Mutating a nanobody against Gar1

The target is the H/ACA RNA-protein complex protein Gar1 from a Candidatus Methanomethylophilaceae archaeon: MDYLGEVETITHDGKIIVRAVTTPDVNNTVFDSLEHKIGTVKRVFGPVDSPYVTVLPTTKADLNGYLNKKTYFKGENRNGKDKGRRGRN

The starting nanobody and first parent, numbered sequentially along its chain: EVQLVESGGGLVQPGGSLRLSCAASGRTSSTDNSGWYRQAPGKGRELVAGIFEEVGITGYADSVKGRFTISRDNAKNTLYLQMNSLRPEDTAVYYCAFAKGENVYWRVEDEDYWGQGTLVTVSS

Predicted starting complex, target first:
């Protein structure tokens, strides 16, 4: 698992927003520091060097408990891939 | 498709204020990535401010932080840039831009739609 970043905010409609240090792929699985699944990546946006990542959580309950927590992700490839534009659909 | 029309540019003295508007028409969404860019004579187009309306997150170039504010009025389908404490180095053609998709950064090459630009001149 690779470090993704810290949870910065929770949206009113129940999405987790992570301020990331790397770019994951859409649909990558996101975990807490204890390797419990938090949810999946829905969207990447914002600054190129430190993007925001929208995570769709596996449960809608008690999401504020994630605020300021470190997050991790599993993907097909390791970090270091191009940070180019993706996901136009 | 999306069409964008900027307005609100003009000549202003240093320390003055302007509010730019970007009227958008066509298929827009709160999940669209949008922003304001500017291009000074002889220079490349650069990010001024970005906004991702779905979550209300904004970002600014360091040179304008604290002086400029980006906002979007979804009812009017209009993107705004409030520019305060203007300086001569803010002189440029200002463009609004929109982009669709799941991996869309605030940068020129990721933007899908551009307006024609509005000139802002800051001079004594």
């Amino acid at each position: 698992m690779d470090y993704l970043g810290e949870v910065e905010t929770i949206t009113h409609d129940g999405k987790i927003i992570v301020r990331a240090v790397t770019t994951p792929d859409v649909n990558n699985t996101v975990f807490d520091s204890l390797e419990h699944k938090i949810g999946t990546v829905k969207r990447v946006f914002g600054p190129v060097d430190s993007p925001y990542v929208t995570v769709l959580p596996t449960t809608k309950a008690d999401l504020n408990g994630y605020l300021n927590k470190k997050t991790y992700f599993k993907g097909e490839n390791r970090n270091g891939k191009d940070k180019g534009r993706r996901g136009r659909n | 498709e999306v069409q964008l029309v900027e307005s609100g540019g003009g000549l202003v003295q240093p320390g003055g204020s302007l509010r730019l508007s970007c009227a958008a028409s066509g298929r827009t969404s709160s999940t669209d990535n949008s922003g304001w860019y500017r291009q000074a004579p002889g220079k490349g187009r650069e990010l001024v401010a970005g906004i991702f309306e779905e979550v209300g997150i904004t970002g600014y170039a360091d040179s304008v932080k604290g002086r400029f504010t980006i906002s979007r009025d979804n009812a009017k389908n209009t993107l705004y840039l409030q520019m305060n404490s203007l300086r001569p180095e803010d002189t440029a053609v200002y463009y609004c831009a929109f982009a669709k998709g799941e991996n869309v950064y605030w940068r020129v090459e990721d933007e899908d739609y551009w307006g024609q630009g509005t000139l802002v001149t800051v001079s004594s």

All structures and binding outcomes here are computed predictions, not measurements.

What does Asn33→Lys do at a CDR1 position with no steady target contact? It brings a predicted loss and is dropped. The mutant cannot be placed reliably on Gar1, so contacts do not explain why.

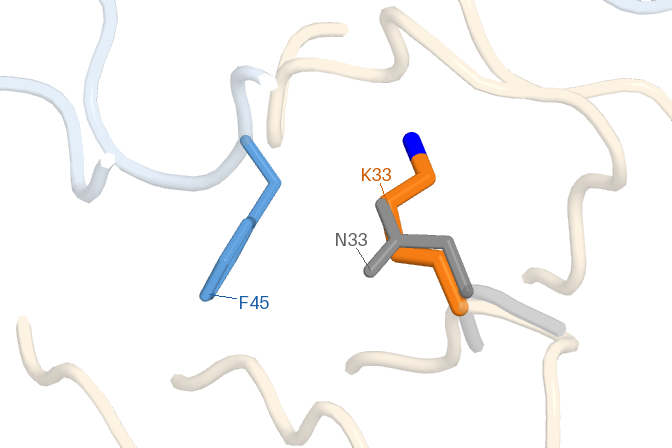
Asn33→Lys near target Phe45, with the old side chain gray, the new one orange and target residues blue. Throughout, dashed lines are the polar contacts of just the one model drawn; the discussion ignores those that don't recur across predictions.

How does Val55→Phe fare in CDR2, where valine nestles against target Thr11, Ile17 and Phe45? This design is expected to be a weaker binder, and the parent stays. Its binding position is uncertain, but the ring may be too large for the space valine fills.

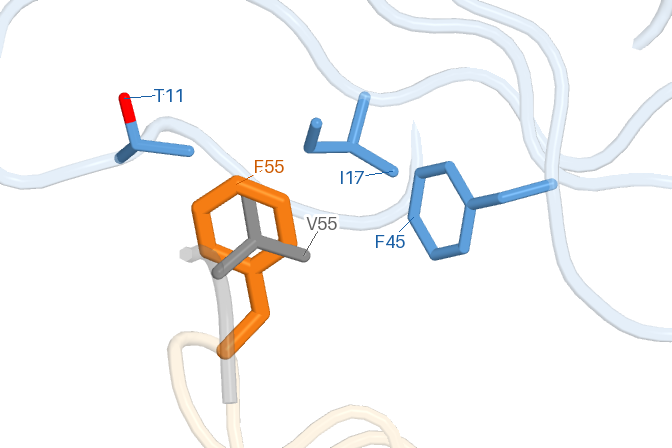
Val55→Phe beside target Thr11, Ile17 and Phe45.

Does Ala99→Gly matter, when this CDR3 alanine makes no lasting contact with Gar1? Predicted binding is about the same, so alanine remains. Glycine makes no steady contact either.

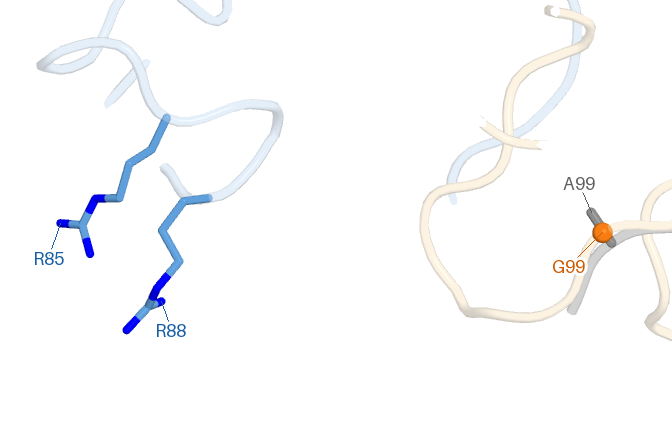
Ala99→Gly near target Arg85 and Arg88.

What follows from Ile57→Trp in CDR2, where isoleucine rests against target Phe45 and Tyr52? The result is a predicted loss, and the parent stands. No dependable bound structure emerges, though the broad, rigid rings may be hard to accommodate.

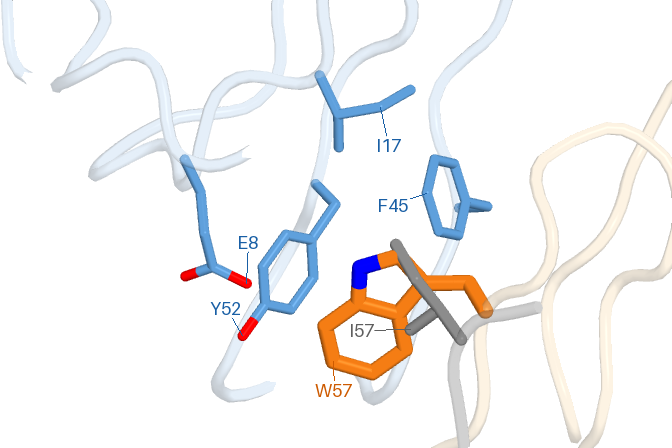
Ile57→Trp with target Glu8, Ile17, Phe45 and Tyr52.

What if Phe52→Leu, at a CDR2 residue touching target Arg43 and Phe45, accompanies Asp110→Gly, at a CDR3 residue without steady contact? Weaker binding is expected, and neither is kept. The modelled complex is uncertain, and the two effects cannot be separated.

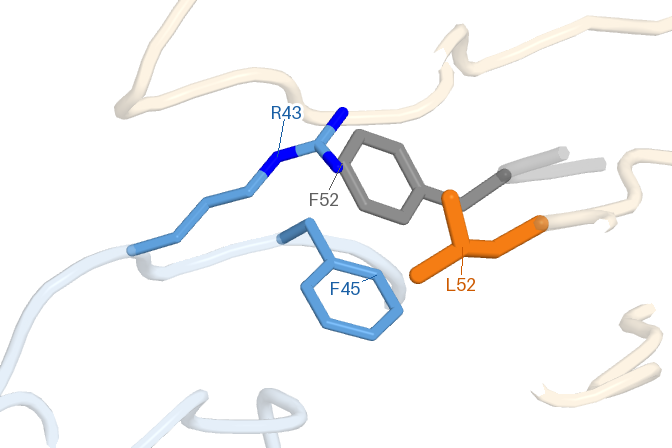
Phe52→Leu beside target Arg43 and Phe45.

How does Asp110→Gln do alone, replacing that same unengaged aspartate? It gives a predicted loss, so aspartate stays. With no reliable placement the cause is unclear, although removing a negative charge may reduce attraction to Gar1's arginine-rich tail.

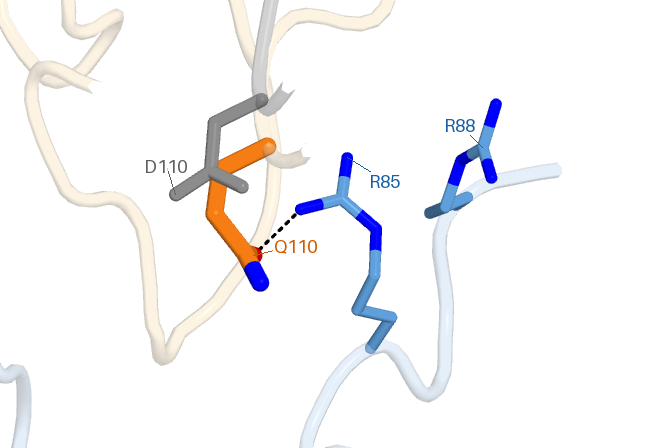
Asp110→Gln near target Arg85 and Arg88.

What happens when Arg107→Asp reverses the charge of a CDR3 residue lying against target Val48? The prediction hardly moves, and the parent is retained. Aspartate also touches that valine, while binder Glu109 gains a backbone hydrogen bond to target Arg88. Charge at position 107 appears to matter little.

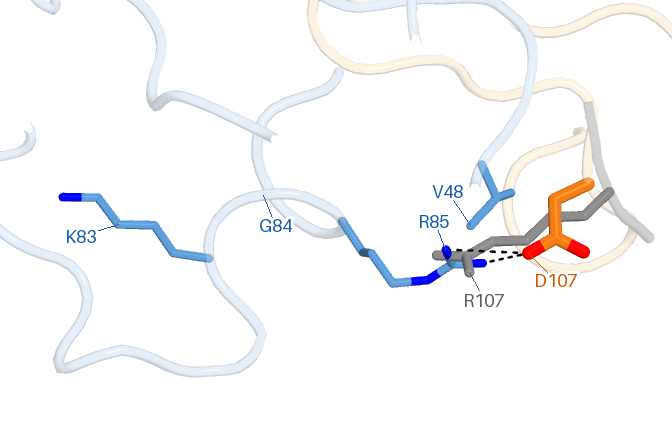
Arg107→Asp with target Val48, Lys83, Gly84 and Arg85.

What about Ile57→Phe with Glu102→Tyr? The isoleucine contacts target Phe45 and Tyr52, while the CDR3 glutamate touches target Val26, forms a salt bridge with Lys42 and pairs backbones with Val44. A large loss is predicted, and both are discarded. The complex cannot be modelled with confidence; crowding by either ring or removal of the salt bridge could contribute.

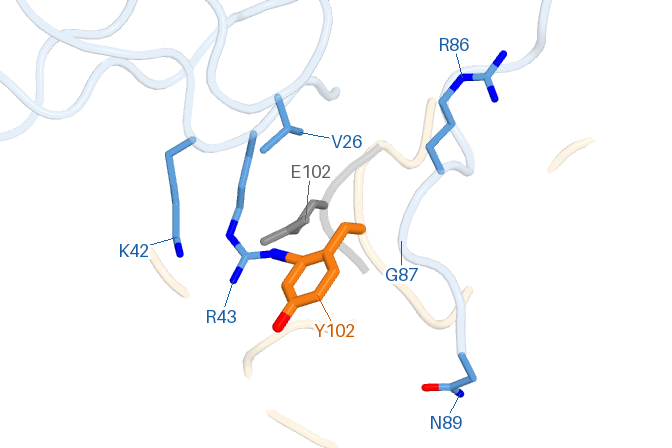
Glu102→Tyr near target Val26, Lys42, Arg43 and Arg86.

How does Phe52→Gln fare, putting a polar side chain where the ring meets target Arg43 and Phe45? It yields a predicted gain and becomes the parent. Glutamine keeps only the Phe45 contact. Binder Ile57 now reaches target Ile17, binder Trp106 reaches target Phe45, and binder Glu54 no longer sits near the like-charged target Asp13. The slimmer residue may let the surrounding loops settle better.

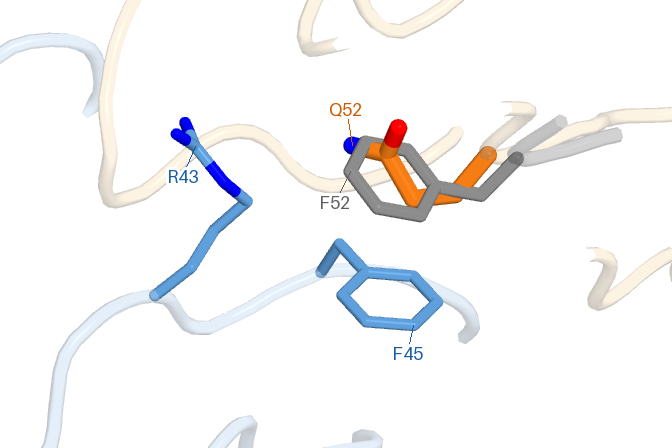
Phe52→Gln beside target Arg43 and Phe45.

What does Gly101→Leu do in CDR3, where glycine's backbone hydrogen-bonds to target Arg43? The design is expected to be a weaker binder and is set aside. Leucine touches target Arg86, but the Arg43 bond disappears. Despite new hydrogen bonds to target Val44 and Gly46, binder Glu102 leaves target Val26, and binder Asp110 and Asp112 lose their links to target Arg85. Making room for a side chain probably rearranges the loop.

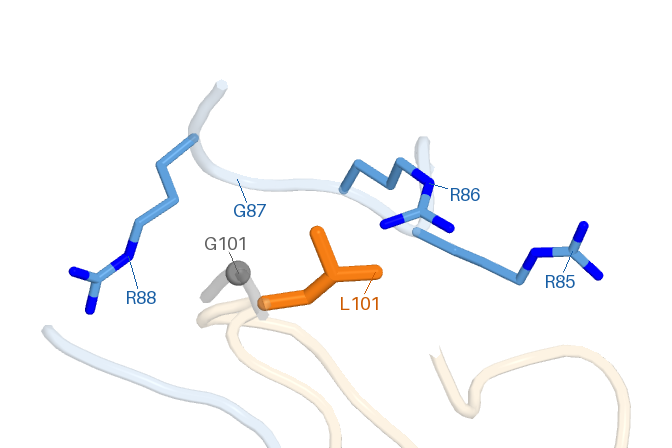
Gly101→Leu with target Arg85, Arg86, Gly87 and Arg88.

What comes of Thr31→Asp with Tyr105→Phe? The CDR1 threonine touches target Arg43, while the CDR3 tyrosine hydrogen-bonds to target Thr23 and contacts Val44, Val48, Pro51 and Lys83. Together they give a predicted gain, and both are carried forward. Aspartate adds a salt bridge to target Arg43, and phenylalanine keeps the nonpolar contacts with target Val44, Val48 and Pro51. The charge pairing plausibly helps and the hydroxyl seems dispensable, but neither mutation can be credited alone.

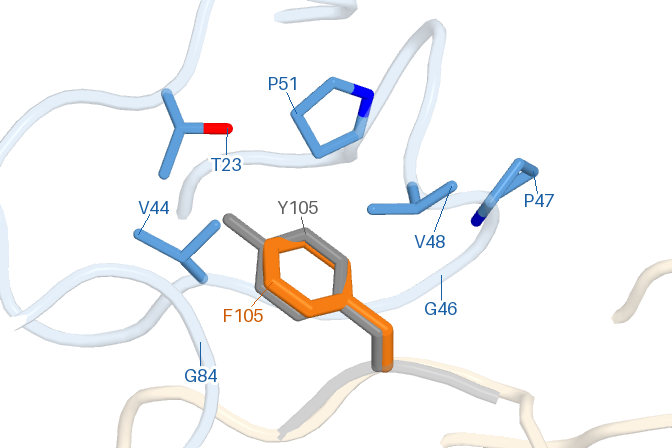
Tyr105→Phe among target Thr23, Val44, Val48 and Pro51.

What is the effect of Asn103→Thr in CDR3, where asparagine leans on target Arg86 and pairs with its backbone? This design is expected to be a stronger binder and takes over as parent. Threonine gives up the backbone bond but touches target Val44 as well as Arg86, and binder Phe105 gains contact with target Thr23. Threonine's methyl group may suit the nonpolar surface here.

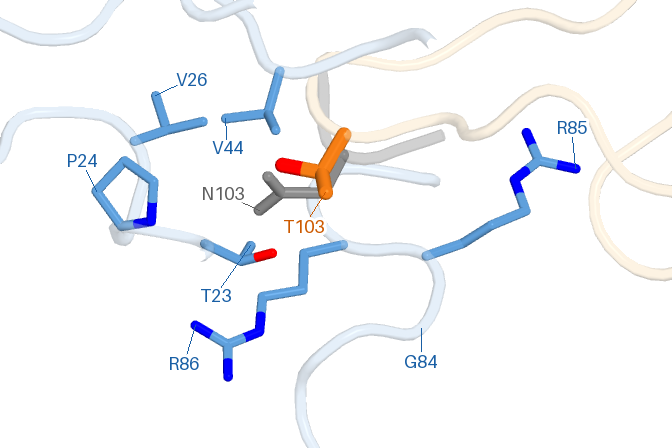
Asn103→Thr near target Thr23, Val44 and Arg86.

How do Glu54→Asp and Val104→Asp fare together? The CDR2 glutamate forms a salt bridge with target Lys15, and the CDR3 valine pairs backbones with target Val44. A loss is predicted, leaving the parent in place. Both interactions survive, but binder Asp54 lies near target Asp13. Repulsion there, or the new charge at binder position 104, could be responsible.

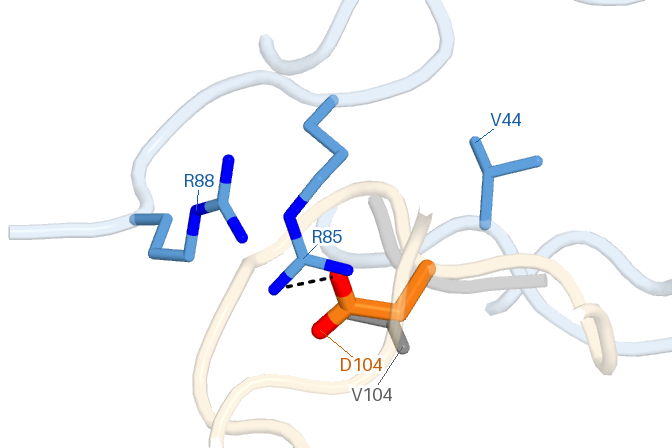
Val104→Asp with target Val44, Arg85 and Arg88.

What if Trp106→Leu is paired with Asp112→Glu in CDR3? Tryptophan covers target Phe45, Gly46 and Pro47 and bonds to the Gly46 backbone, while aspartate forms a salt bridge with target Arg88. The predicted loss is large, and neither is adopted. The nanobody shifts: leucine keeps the backbone bond but loses target Phe45, glutamate finds no steady partner, and binder Asp31 loses its salt bridge. Both the broad ring and the shorter acid may matter.

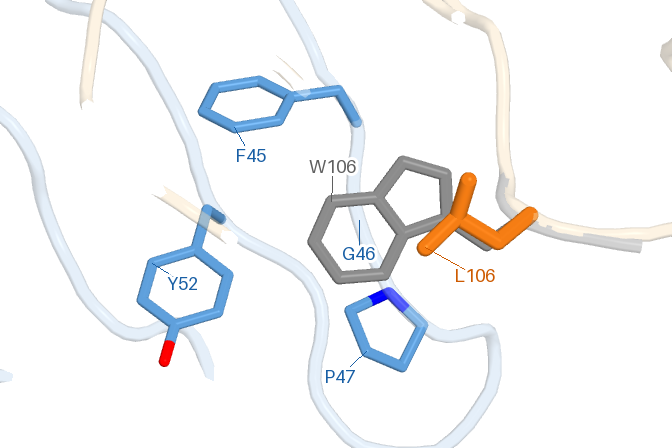
Trp106→Leu beside target Phe45, Gly46, Pro47 and Tyr52.

What does Val104→Asp do by itself, at the backbone pairing with target Val44? It produces a predicted loss, so valine stays. The pairing persists and aspartate even gains a salt bridge to target Arg85, so the contacts do not explain the result. Valine may better support the extended backbone shape that such pairing needs.

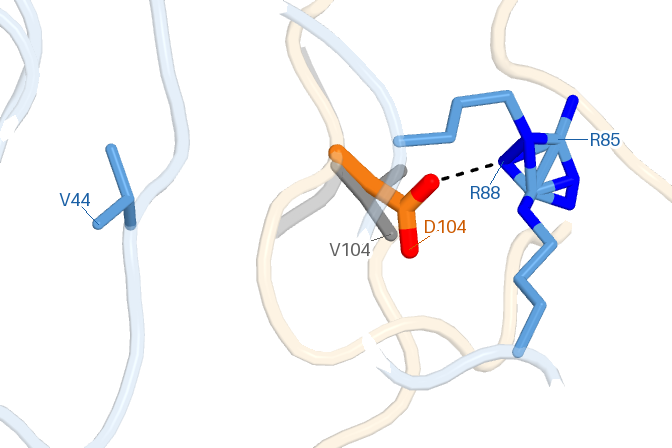
Val104→Asp near target Val44, Arg85 and Arg88.

What about Gly101→His with Arg107→Pro, where glycine's backbone bonds to target Arg43 and arginine only grazes target Val48? The design is expected to be a much weaker binder and is dropped. Its placement is unreliable. Histidine may crowd the loop, as leucine seemed to, but proline could also distort the backbone.

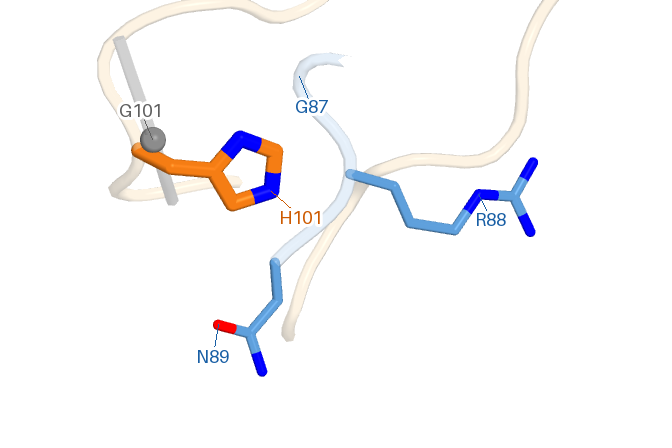
Gly101→His near target Gly87, Arg88 and Asn89.

How does Ile57→Lys fare, bringing a charge to a residue that touches target Ile17, Phe45 and Tyr52? Predicted binding is essentially level, and isoleucine is retained. Lysine keeps the aromatic contacts and trades target Ile17 for a salt bridge to Glu8 and a hydrogen bond to Thr9. These changes may roughly cancel.

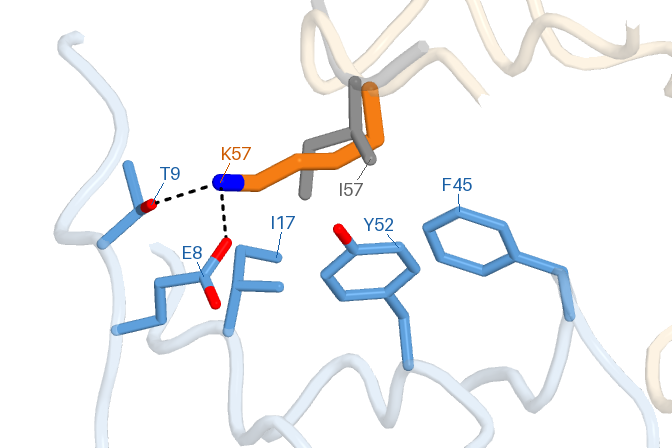
Ile57→Lys with target Glu8, Thr9, Ile17, Phe45 and Tyr52.

What results from Lys100→Val with Phe105→Ile in CDR3? Lysine just brushes target Arg88, while phenylalanine sits among target Thr23, Val44, Val48 and Pro51. The pair brings a large predicted loss, and the parent holds. Valine has no steady contact, and isoleucine reaches only target Phe45 and Val48. Losing the ring is a plausible cause, though the lysine mutation may contribute.

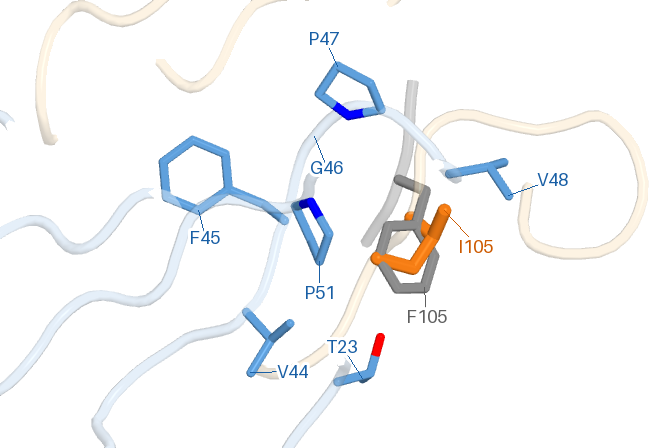
Phe105→Ile among target Thr23, Val44, Phe45, Val48 and Pro51.

What does Ile57→Val do, shortening the side chain against target Ile17, Phe45 and Tyr52? Little change is predicted, and the parent stays. Valine loses target Ile17 but keeps the aromatic contacts, which appear sufficient, while binder Gln52 picks up target Arg43.

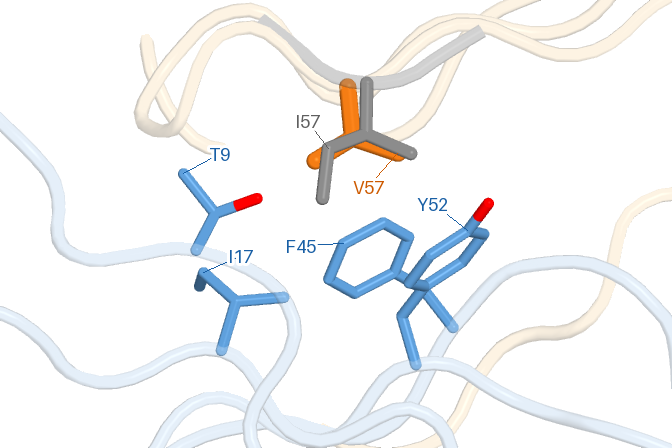
Ile57→Val with target Thr9, Ile17, Phe45 and Tyr52.

Which design comes out best overall? It carries Thr31→Asp, Phe52→Gln, Asn103→Thr and Tyr105→Phe, has a confidently modelled interface, and is expected to be a much stronger binder than the starting nanobody.

Its sequence is: EVQLVESGGGLVQPGGSLRLSCAASGRTSSDDNSGWYRQAPGKGRELVAGIQEEVGITGYADSVKGRFTISRDNAKNTLYLQMNSLRPEDTAVYYCAFAKGETVFWRVEDEDYWGQGTLVTVSS

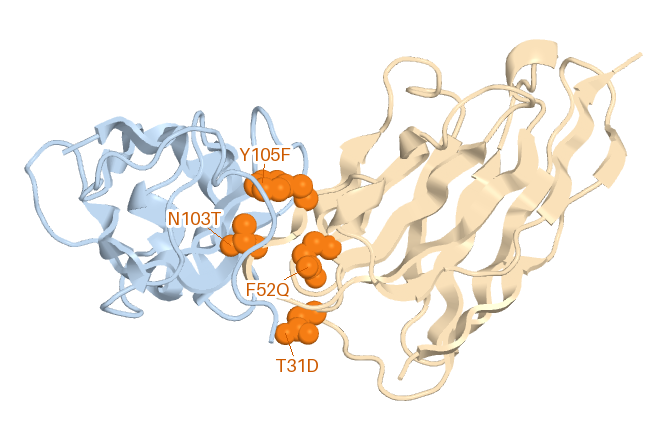
The whole final complex, with Gar1 pale blue, the nanobody pale orange and side chains that differ from the start as orange spheres.

What does Gar1 want from a binder? The predictions favor a CDR3 whose backbone, at Glu102, Val104 and Trp106, pairs with target Val44 and Gly46. Along that loop they favor glycine at 101, threonine over asparagine at 103, valine over aspartate at 104, and aromatic rings at 105 and 106 to cover the target's nonpolar surface from Val44 to Pro51, although the evidence for the rings comes from paired mutations.

Around target Phe45, they favor modestly sized CDR2 side chains: glutamine at 52, valine at 55, and isoleucine, valine or lysine at 57. Acidic residues complement the target's positive charges, with binder Asp31 meeting target Arg43, binder Glu54 meeting target Lys15, and binder Asp110 and Asp112 meeting target Arg88.

The predictions argue against bulky rings at binder positions 55 and 57, a large side chain at 101, lysine at 33 and removal of the acid at 110. As positions 57 and 104 show, a new salt bridge does not by itself ensure a predicted gain.